Mutating a nanobody against bacterial dihydrofolate reductase

The target was bacterial dihydrofolate reductase: MTKISLIAAMANGRVIGKDNDMPWHMPADLKHFKSVTLGKPVVMGRKTFDSIGRPLPGRQNIVITRNSEWQHEGVLTAHSTEQALSLLKDAPEIMIIGGGHIYEQFLPLASHLYLTFIDLDVEGDTRFPDWTEVADWQETERQAHDSDDKNPHQYQFVTLKRQSK

The starting nanobody binder, numbered sequentially along its chain, was: QVQLQESGGGLVEAGGSLRLSCLGSGLLARLYEMGWFRQAPGKEREFVASIEWSDGITNYADSVKGRFTISRDNAKNTVYLQMSSLKPEDTAVYYCAGSRYIKFFVWGQGTQVTVSS

In silico complex, binder last:
Amino acid sequence: MTKISLIAAMANGRVIGKDNDMPWHMPADLKHFKSVTLGKPVVMGRKTFDSIGRPLPGRQNIVITRNSEWQHEGVLTAHSTEQALSLLKDAPEIMIIGGGHIYEQFLPLASHLYLTFIDLDVEGDTRFPDWTEVADWQETERQAHDSDDKNPHQYQFVTLKRQSK
Amino acid sequence: QVQLQESGGGLVEAGGSLRLSCLGSGLLARLYEMGWFRQAPGKEREFVASIEWSDGITNYADSVKGRFTISRDNAKNTVYLQMSSLKPEDTAVYYCAGSRYIKFFVWGQGTQVTVSS
Repeated sequence: MTKISLIAAMANGRVIGKDNDMPWHMPADLKHFKSVTLGKPVVMGRKTFDSIGRPLPGRQNIVITRNSEWQHEGVLTAHSTEQALSLLKDAPEIMIIGGGHIYEQFLPLASHLYLTFIDLDVEGDTRFPDWTEVADWQETERQAHDSDDKNPHQYQFVTLKRQSK
Repeated sequence: QVQLQESGGGLVEAGGSLRLSCLGSGLLARLYEMGWFRQAPGKEREFVASIEWSDGITNYADSVKGRFTISRDNAKNTVYLQMSSLKPEDTAVYYCAGSRYIKFFVWGQGTQVTVSS
């Protein structure tokens, strides 16, 4: 049974970006992202891939796009959520890394959320969907951290598991 | 604010070598990675190589592995791309870029590399 997991970092108000940019510097979250995703397939939208600029190393990269002619070396292309899942049917876990539209499409199917909450008020044009409106979730892990010299905001790593109902 | 400036491009014959330099200024401590991308006329910009600022871990596009080497000199705020065994297909404008998190967000103006056959 393939686990479908979303991973995202967000500021207050579920803000995940503005103008295709992440308006914070949190090296601890990058380390967490690598730790959770390395060795697993990652699924993203084309705008997210374009901003990353290359396949993420050590992970199978899948890009979802409606453009039937889009392709990129080192990347599997899918044209729907369903096609992406079919391509990855043998994977034990797949990681959905965004953007906002891709999160919205996969959230109803997700069994796990890996969320980073950054205590920062910032304006944004892209938000992570409200997961509480989609299902009931059990918090299975929380690690809270104060700011430090390298990470200027307080942050928490939270793992949520979808409850059967 | 981070600014990047490339240098070292030029005309070279196939099989030859060039070294590109990227000088950074501003808040470079905010970068996770620095890298090189290239864009040939009429084509999309493609990844060439990158180096993590803290750990020195390097990544290369398959098309350049074994021929190109990325390195850094943190004291000079400079990243280098040593290119050898150059092919006409390597002809492009080469851009230096810096990343925040996993996304490249700051770019230089580019330097032209032309490889004659």

All structures and effects on binding were computed, and none was measured by experiment.

Trial 1 combined R30I in the binder's CDR1 with Y101G in CDR3. The mutations were predicted to spare affinity for the target. Binder Arg30 had rested against target His25, and isoleucine made a backbone hydrogen bond to it instead. Binder Tyr101 had lain among target Met22, Asp29, Leu30 and Phe33, with a hydrogen bond to Asp29, whereas glycine only grazed Met22 and Leu30. The contacts did not explain why losing the ring cost so little. The starting design remained the running best.

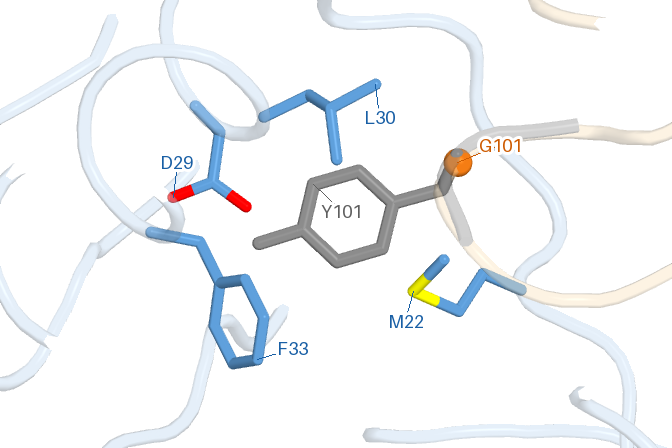
Y101G beside target Met22, Asp29, Leu30 and Phe33, with the old side chain gray, the new one orange and target residues blue. Here and below, any dashes link polar atoms that lie close in one sampled model; the discussion ignores those that don't recur across predictions.

Trial 2 paired Y32P in CDR1 with Y101W. Per the model, these probably did not alter affinity. Binder Tyr32 had covered target His25, Met26, Pro27 and Leu30 and hydrogen-bonded to the Met26 backbone; proline kept only the Leu30 contact. Tryptophan at 101 behaved much like tyrosine, meeting target Met22, Leu30 and Phe33 and donating a hydrogen bond to Asp29. Both positions seemed tolerant, although opposing effects could have cancelled. Neither mutation was kept.

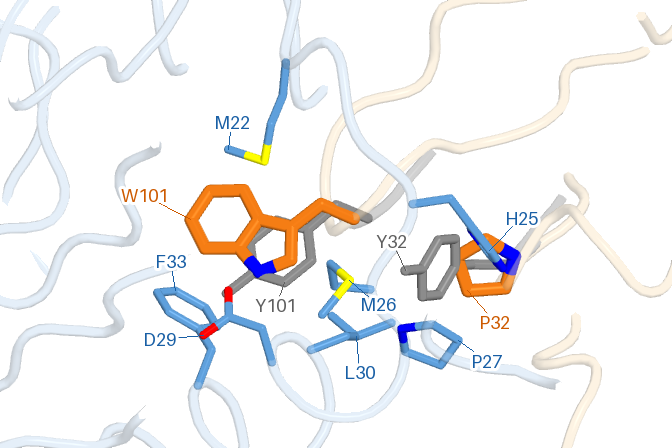
Y101W and Y32P with target Met22, His25, Met26, Pro27, Asp29, Leu30 and Phe33.

Trial 3 tested Y101G alone. No effect on affinity was expected from the calculation. The ring's packing and its hydrogen bond to target Asp29 disappeared again, while binder Arg100 gained a contact with target Trp24. Tyr101 thus appeared dispensable despite its extensive contacts, perhaps because its neighbor compensated. The running best was unchanged.

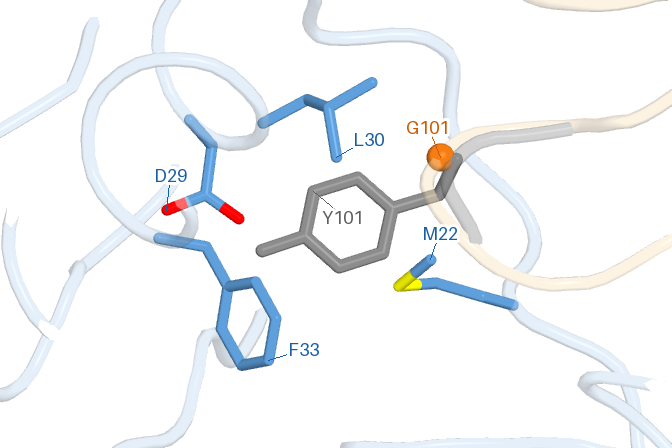
Y101G with target Met22, Asp29, Leu30 and Phe33.

Trial 4 made R100S in CDR3. The mutation was predicted to compromise affinity. Binder Arg100 had lain against target Asp21 and formed a salt bridge with it, and the serine variant could not be placed on the target with confidence. Serine is short and uncharged, so the likely cause was loss of that ion pair. Arg100 was retained.

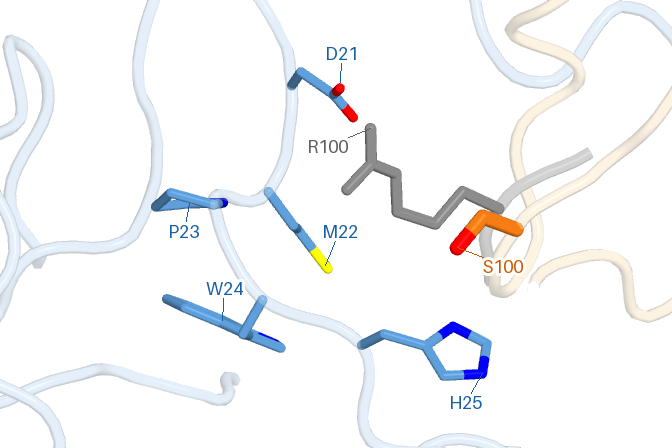
R100S near target Asp21, Met22, Pro23, Trp24 and His25.

Trial 5 introduced A29E and Y32D, both in CDR1. Per the model, the pair probably boosted affinity greatly. Binder Glu29, like the alanine before it, only brushed target His25. Binder Asp32 gave up tyrosine's contacts with target Met26 and Pro27, stayed against His25 and Leu30, and formed a hydrogen bond to His25. Elsewhere, binder Arg100 reached target His25, and binder Tyr101 lost its hydrogen bond to target Asp29. Carboxylates can suit a histidine neighbor, but the gain could not be assigned to either mutation alone. Both were carried into the new running best.

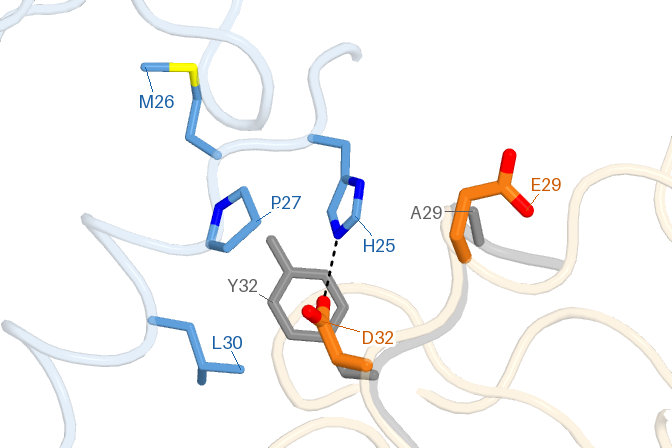
Y32D and A29E with target His25, Met26, Pro27 and Leu30.

Trial 6 made F105L in CDR3. The predicted effect on affinity was beneficial. Binder Phe105 had made no lasting contact, whereas leucine settled against target Asp21. Binder Arg100 shifted from target His25 to pack against Asp21 and hydrogen-bond to the Trp24 backbone, and binder Tyr101 recovered its bond to target Asp29, although binder Asp32 packed less against His25. The smaller side chain may have let the whole loop sit more closely. This variant became the running best.

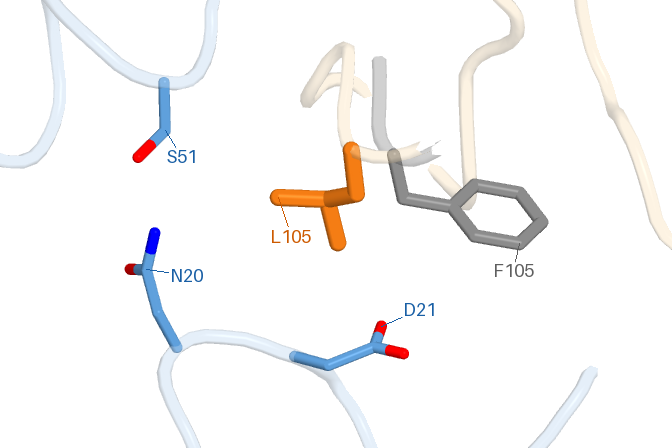
F105L with target Asn20, Asp21 and Ser51.

Trial 7 combined R100Y and L105Y. The mutations were predicted to compromise affinity severely. Binder Arg100 had held target Asp21 by a salt bridge and the backbones of Met22 and Trp24 by hydrogen bonds; tyrosine made no stable contact at all. Binder Tyr105 kept the Asp21 contact and added a hydrogen bond to the Met22 backbone, while binder Lys103 lost its bond to target Asn20. Given trial 4, removal of the arginine was the likelier cause, though Tyr105 was not tested separately. Both were discarded.

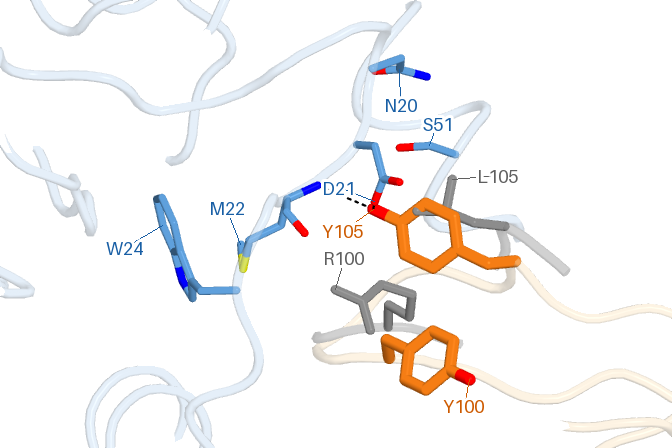
R100Y and L105Y with target Asn20, Asp21, Met22, Trp24 and Ser51.

Trial 8 paired E33Y in CDR1 with Y101V. Per the model, these probably lowered affinity sharply. No reliable binding arrangement emerged. Tyrosine could not reproduce the salt bridge from binder Glu33 to target Arg54, and valine lacked the ring that had reached target Met22, Asp29, Leu30 and Phe33. Since position 101 had tolerated glycine, suspicion fell on the lost salt bridge, but a poor fit of the branched valine was also possible. The running best stood.

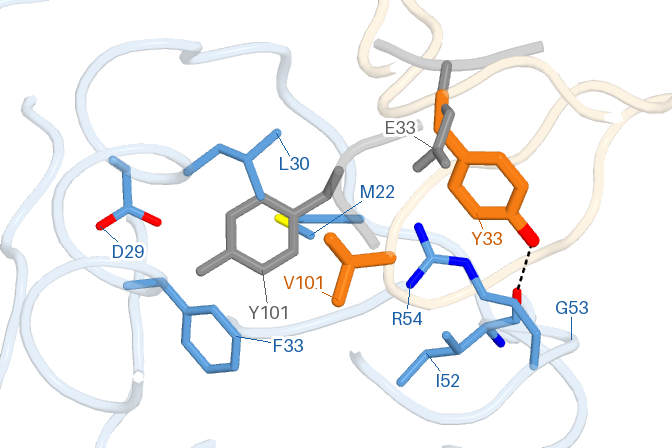
Y101V and E33Y with target Met22, Asp29, Leu30, Phe33, Ile52, Gly53 and Arg54.

Trial 9 made E52R in CDR2. The computed effect on affinity was strongly detrimental. Binder Glu52 had formed a salt bridge with target Lys34, and arginine put a positive charge beside that same lysine. Exchanging attraction for repulsion offered a straightforward explanation, and Glu52 was retained.

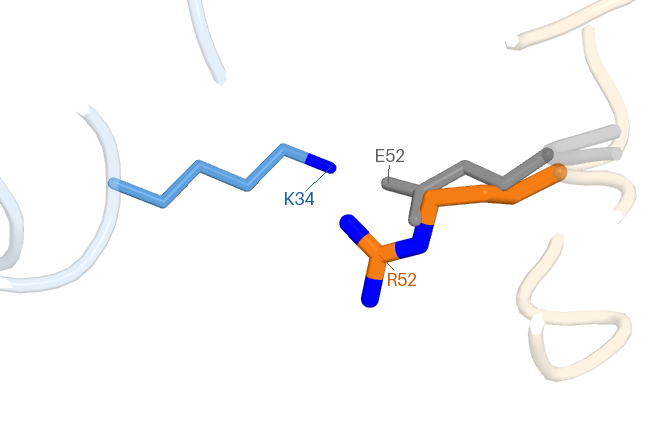
E52R beside target Lys34.

Trial 10 combined S54E in CDR2 with Y101F. The mutations were predicted to boost affinity. Binder Ser54 had no persistent partner, whereas glutamate reached target Lys150 and formed a salt bridge. Binder Phe101 preserved the packing against target Met22, Asp29, Leu30 and Phe33 but, lacking a hydroxyl, lost the hydrogen bond to Asp29. The new ion pair was a plausible source of the gain, although the two changes were not separated. Both entered the running best.

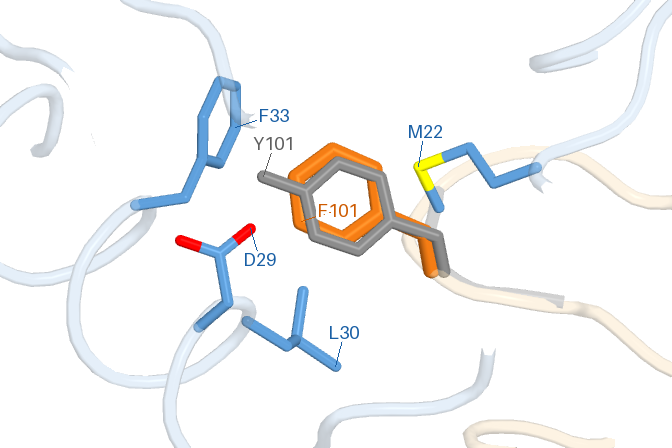
Y101F with target Met22, Asp29, Leu30 and Phe33.

Trial 11 tested D32K. Per the model, it probably lowered affinity a great deal. Lysine kept aspartate's contact with target Leu30 but lost both the packing and the hydrogen bond at His25. Binder Arg100 also stopped packing against target Asp21, and new contacts from binder Arg30 to target His25 and binder Asp62 to target Glu73 did not compensate. Because proline had been tolerated here without touching His25, the positive charge may have mattered more than the lost contact. Asp32 stayed.

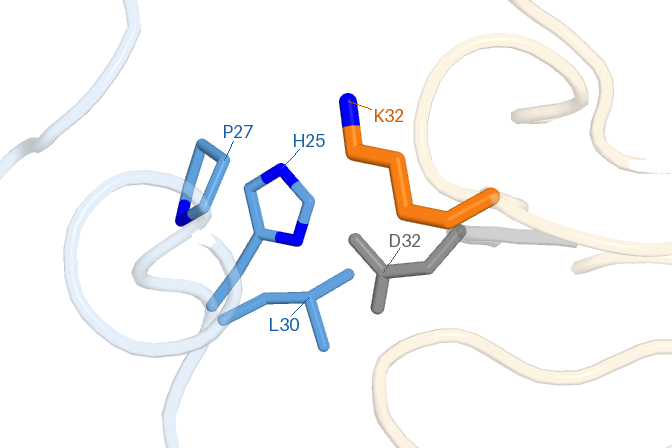
D32K with target His25, Pro27 and Leu30.

Trial 12 paired D32S with R100N. The predicted effect on affinity was highly detrimental. The model found no dependable placement for this variant. Serine removed the binder carboxylate beside target His25, and asparagine, though able to donate hydrogen bonds, had neither arginine's reach nor its charge for target Asp21. The result agreed with the earlier replacements of Arg100 and left the effect of Ser32 unresolved. Neither mutation was kept.

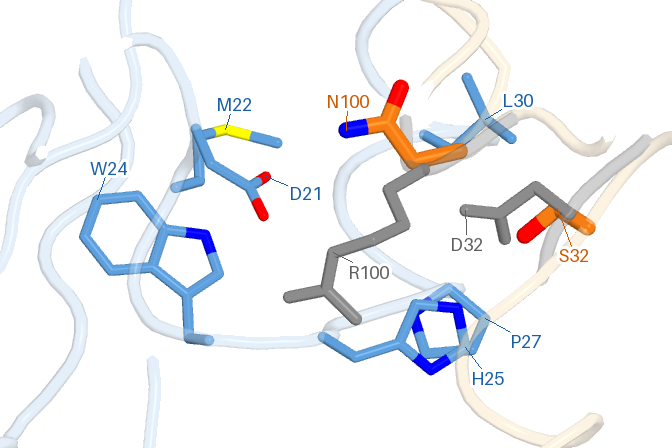
R100N and D32S, laid onto the earlier design's pose, with target Asp21, Met22, Trp24, His25, Pro27 and Leu30.

Trial 13 made E54D together with I102L in CDR3. The mutations were predicted to compromise affinity. Aspartate, one methylene shorter than glutamate, no longer bridged to target Lys150. Binder Leu102 kept isoleucine's contacts with target Phe33 and Leu56, exchanged Ile52 for Leu30, and made a backbone hydrogen bond to target Arg54. Binder Arg100 lost its packing against target Asp21, and binder Lys103 its bond to target Asn20. Either conservative change could have been responsible, through reach or through shape, and both were dropped.

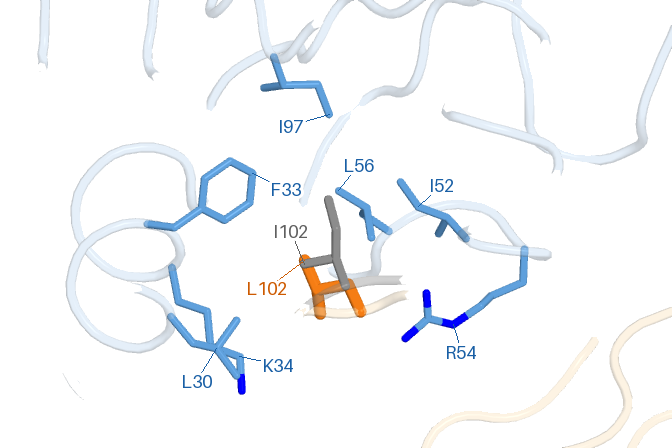
I102L with target Leu30, Phe33, Lys34, Ile52, Arg54, Leu56 and Ile97.

Trial 14 restored the original tyrosine with D32Y. Per the model, this probably did not alter affinity. The ring lay against target His25 and Leu30 and hydrogen-bonded to the Met26 backbone, replacing aspartate's bond to His25, while binder Arg30 gained a backbone hydrogen bond to His25. Aspartate was therefore not required in this background. The gain in trial 5 may have owed something to Glu29, though its faint contact did not explain how. The running best kept Asp32.

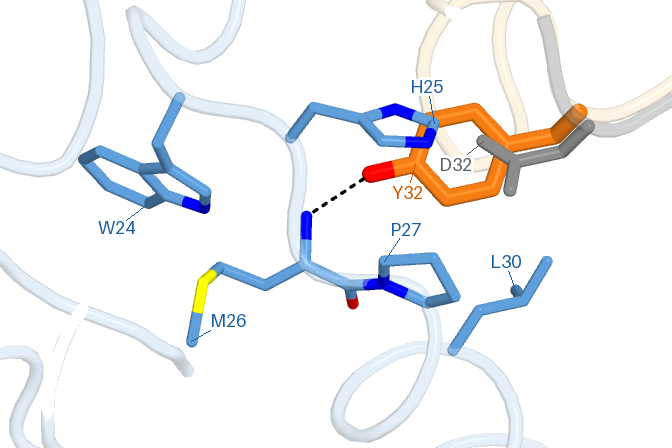
D32Y with target Trp24, His25, Met26, Pro27 and Leu30.

Trial 15 combined R100M and I102W. The calculated effect on affinity was severely detrimental. No convincing complex was obtained. Methionine has much of arginine's length but could not replace its salt bridge to target Asp21 or its hydrogen bonds. Tryptophan may also have been too bulky for the space binder Ile102 filled among target Phe33, Ile52 and Leu56, but its share was unknown. Both were rejected.

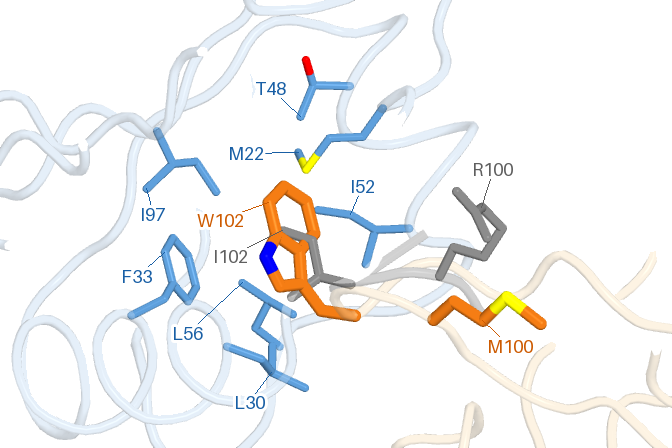
I102W and R100M with target Met22, Leu30, Phe33, Thr48, Ile52, Leu56 and Ile97.

Trial 16 paired E29D with R100L. The mutations were predicted to compromise affinity heavily. Binder Asp29 lost even glutamate's light touch on target His25. Binder Leu100 rested against His25, with none of arginine's bonds to target Asp21, Met22 and Trp24. Binder Asp32, Lys103 and Leu105 also lost interactions with target His25, Asn20 and Asp21, respectively. This wider loosening suggested that Arg100 helped position the binder, although E29D could have contributed. The running best was unchanged.

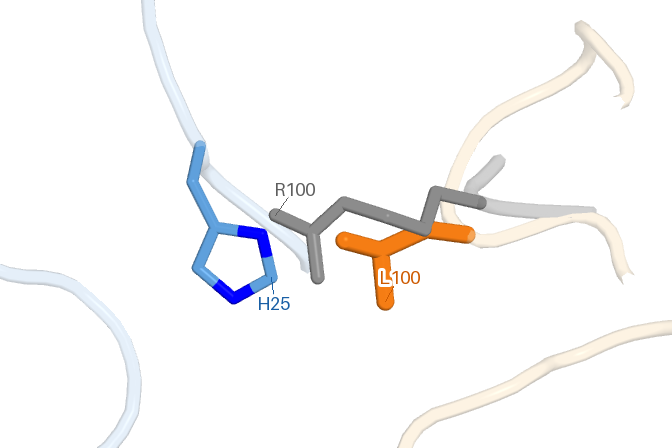
R100L beside target His25, with the old binder laid onto the new pose.

Trial 17 made M34I in CDR1. Per the model, it probably left affinity unaltered. Neither methionine nor isoleucine was in sustained contact with the target. Binder Arg100 lost its packing against target Asp21 and its bond to the Met22 backbone, and binder Lys103 lost its bond to target Asn20, so these particular contacts seemed individually less critical than the arginine itself. Met34 was retained.

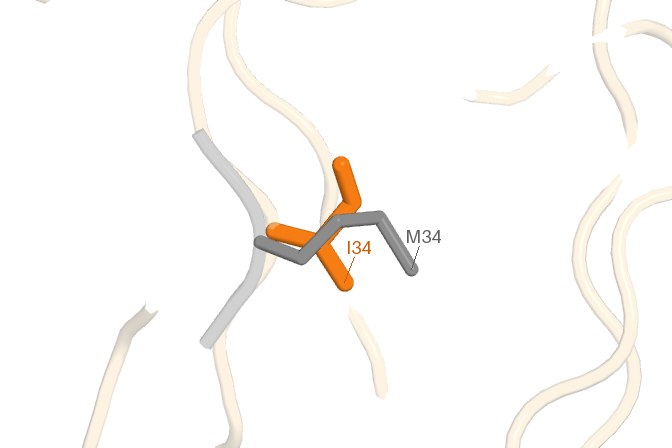
M34I, with no target residue close enough to be drawn.

The best design overall was that of trial 10, carrying A29E, Y32D, S54E, Y101F and F105L. It had a confidently modelled interface and was predicted to bind far better than the starting nanobody: QVQLQESGGGLVEAGGSLRLSCLGSGLLERLDEMGWFRQAPGKEREFVASIEWEDGITNYADSVKGRFTISRDNAKNTVYLQMSSLKPEDTAVYYCAGSRFIKFLVWGQGTQVTVSS

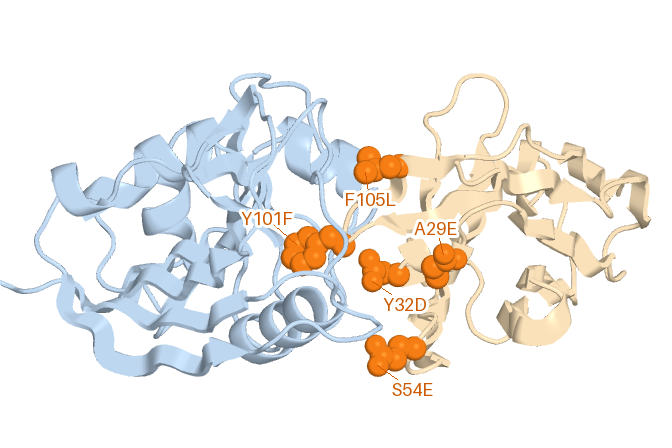
The final complex, with the target pale blue, the binder pale orange and the side chains that differ from the start as orange spheres.

The predictions favored a binder that met this target's charges with side chains of opposite charge and sufficient reach. Binder Arg100, paired with target Asp21 and the nearby backbone, stood out, since every variant lacking it fared worse. Binder Glu52 opposite target Lys34 was also directly supported. Glu33 opposite target Arg54 and Glu54 opposite target Lys150 were favored on evidence from paired mutations only.

The modelled nonpolar contacts centered on CDR3, with Ile102 against target Phe33, Ile52 and Leu56, and leucine preferred to phenylalanine at 105. Position 101 accommodated aromatic rings and even glycine, and did not need a hydrogen bond to target Asp29. Binder Lys103 and Phe104, beside target Ser51, and framework Phe37 and Phe47, against target Gly53 and Arg54, supported the interface but were never varied. Near target His25, the predictions favored retaining binder Glu29, with either aspartate or tyrosine at 32. They argued against replacing Arg100 or placing a positive charge at binder position 32 or 52 and, less certainly, against removing the acid at 33, shortening Glu54 or reshaping Ile102.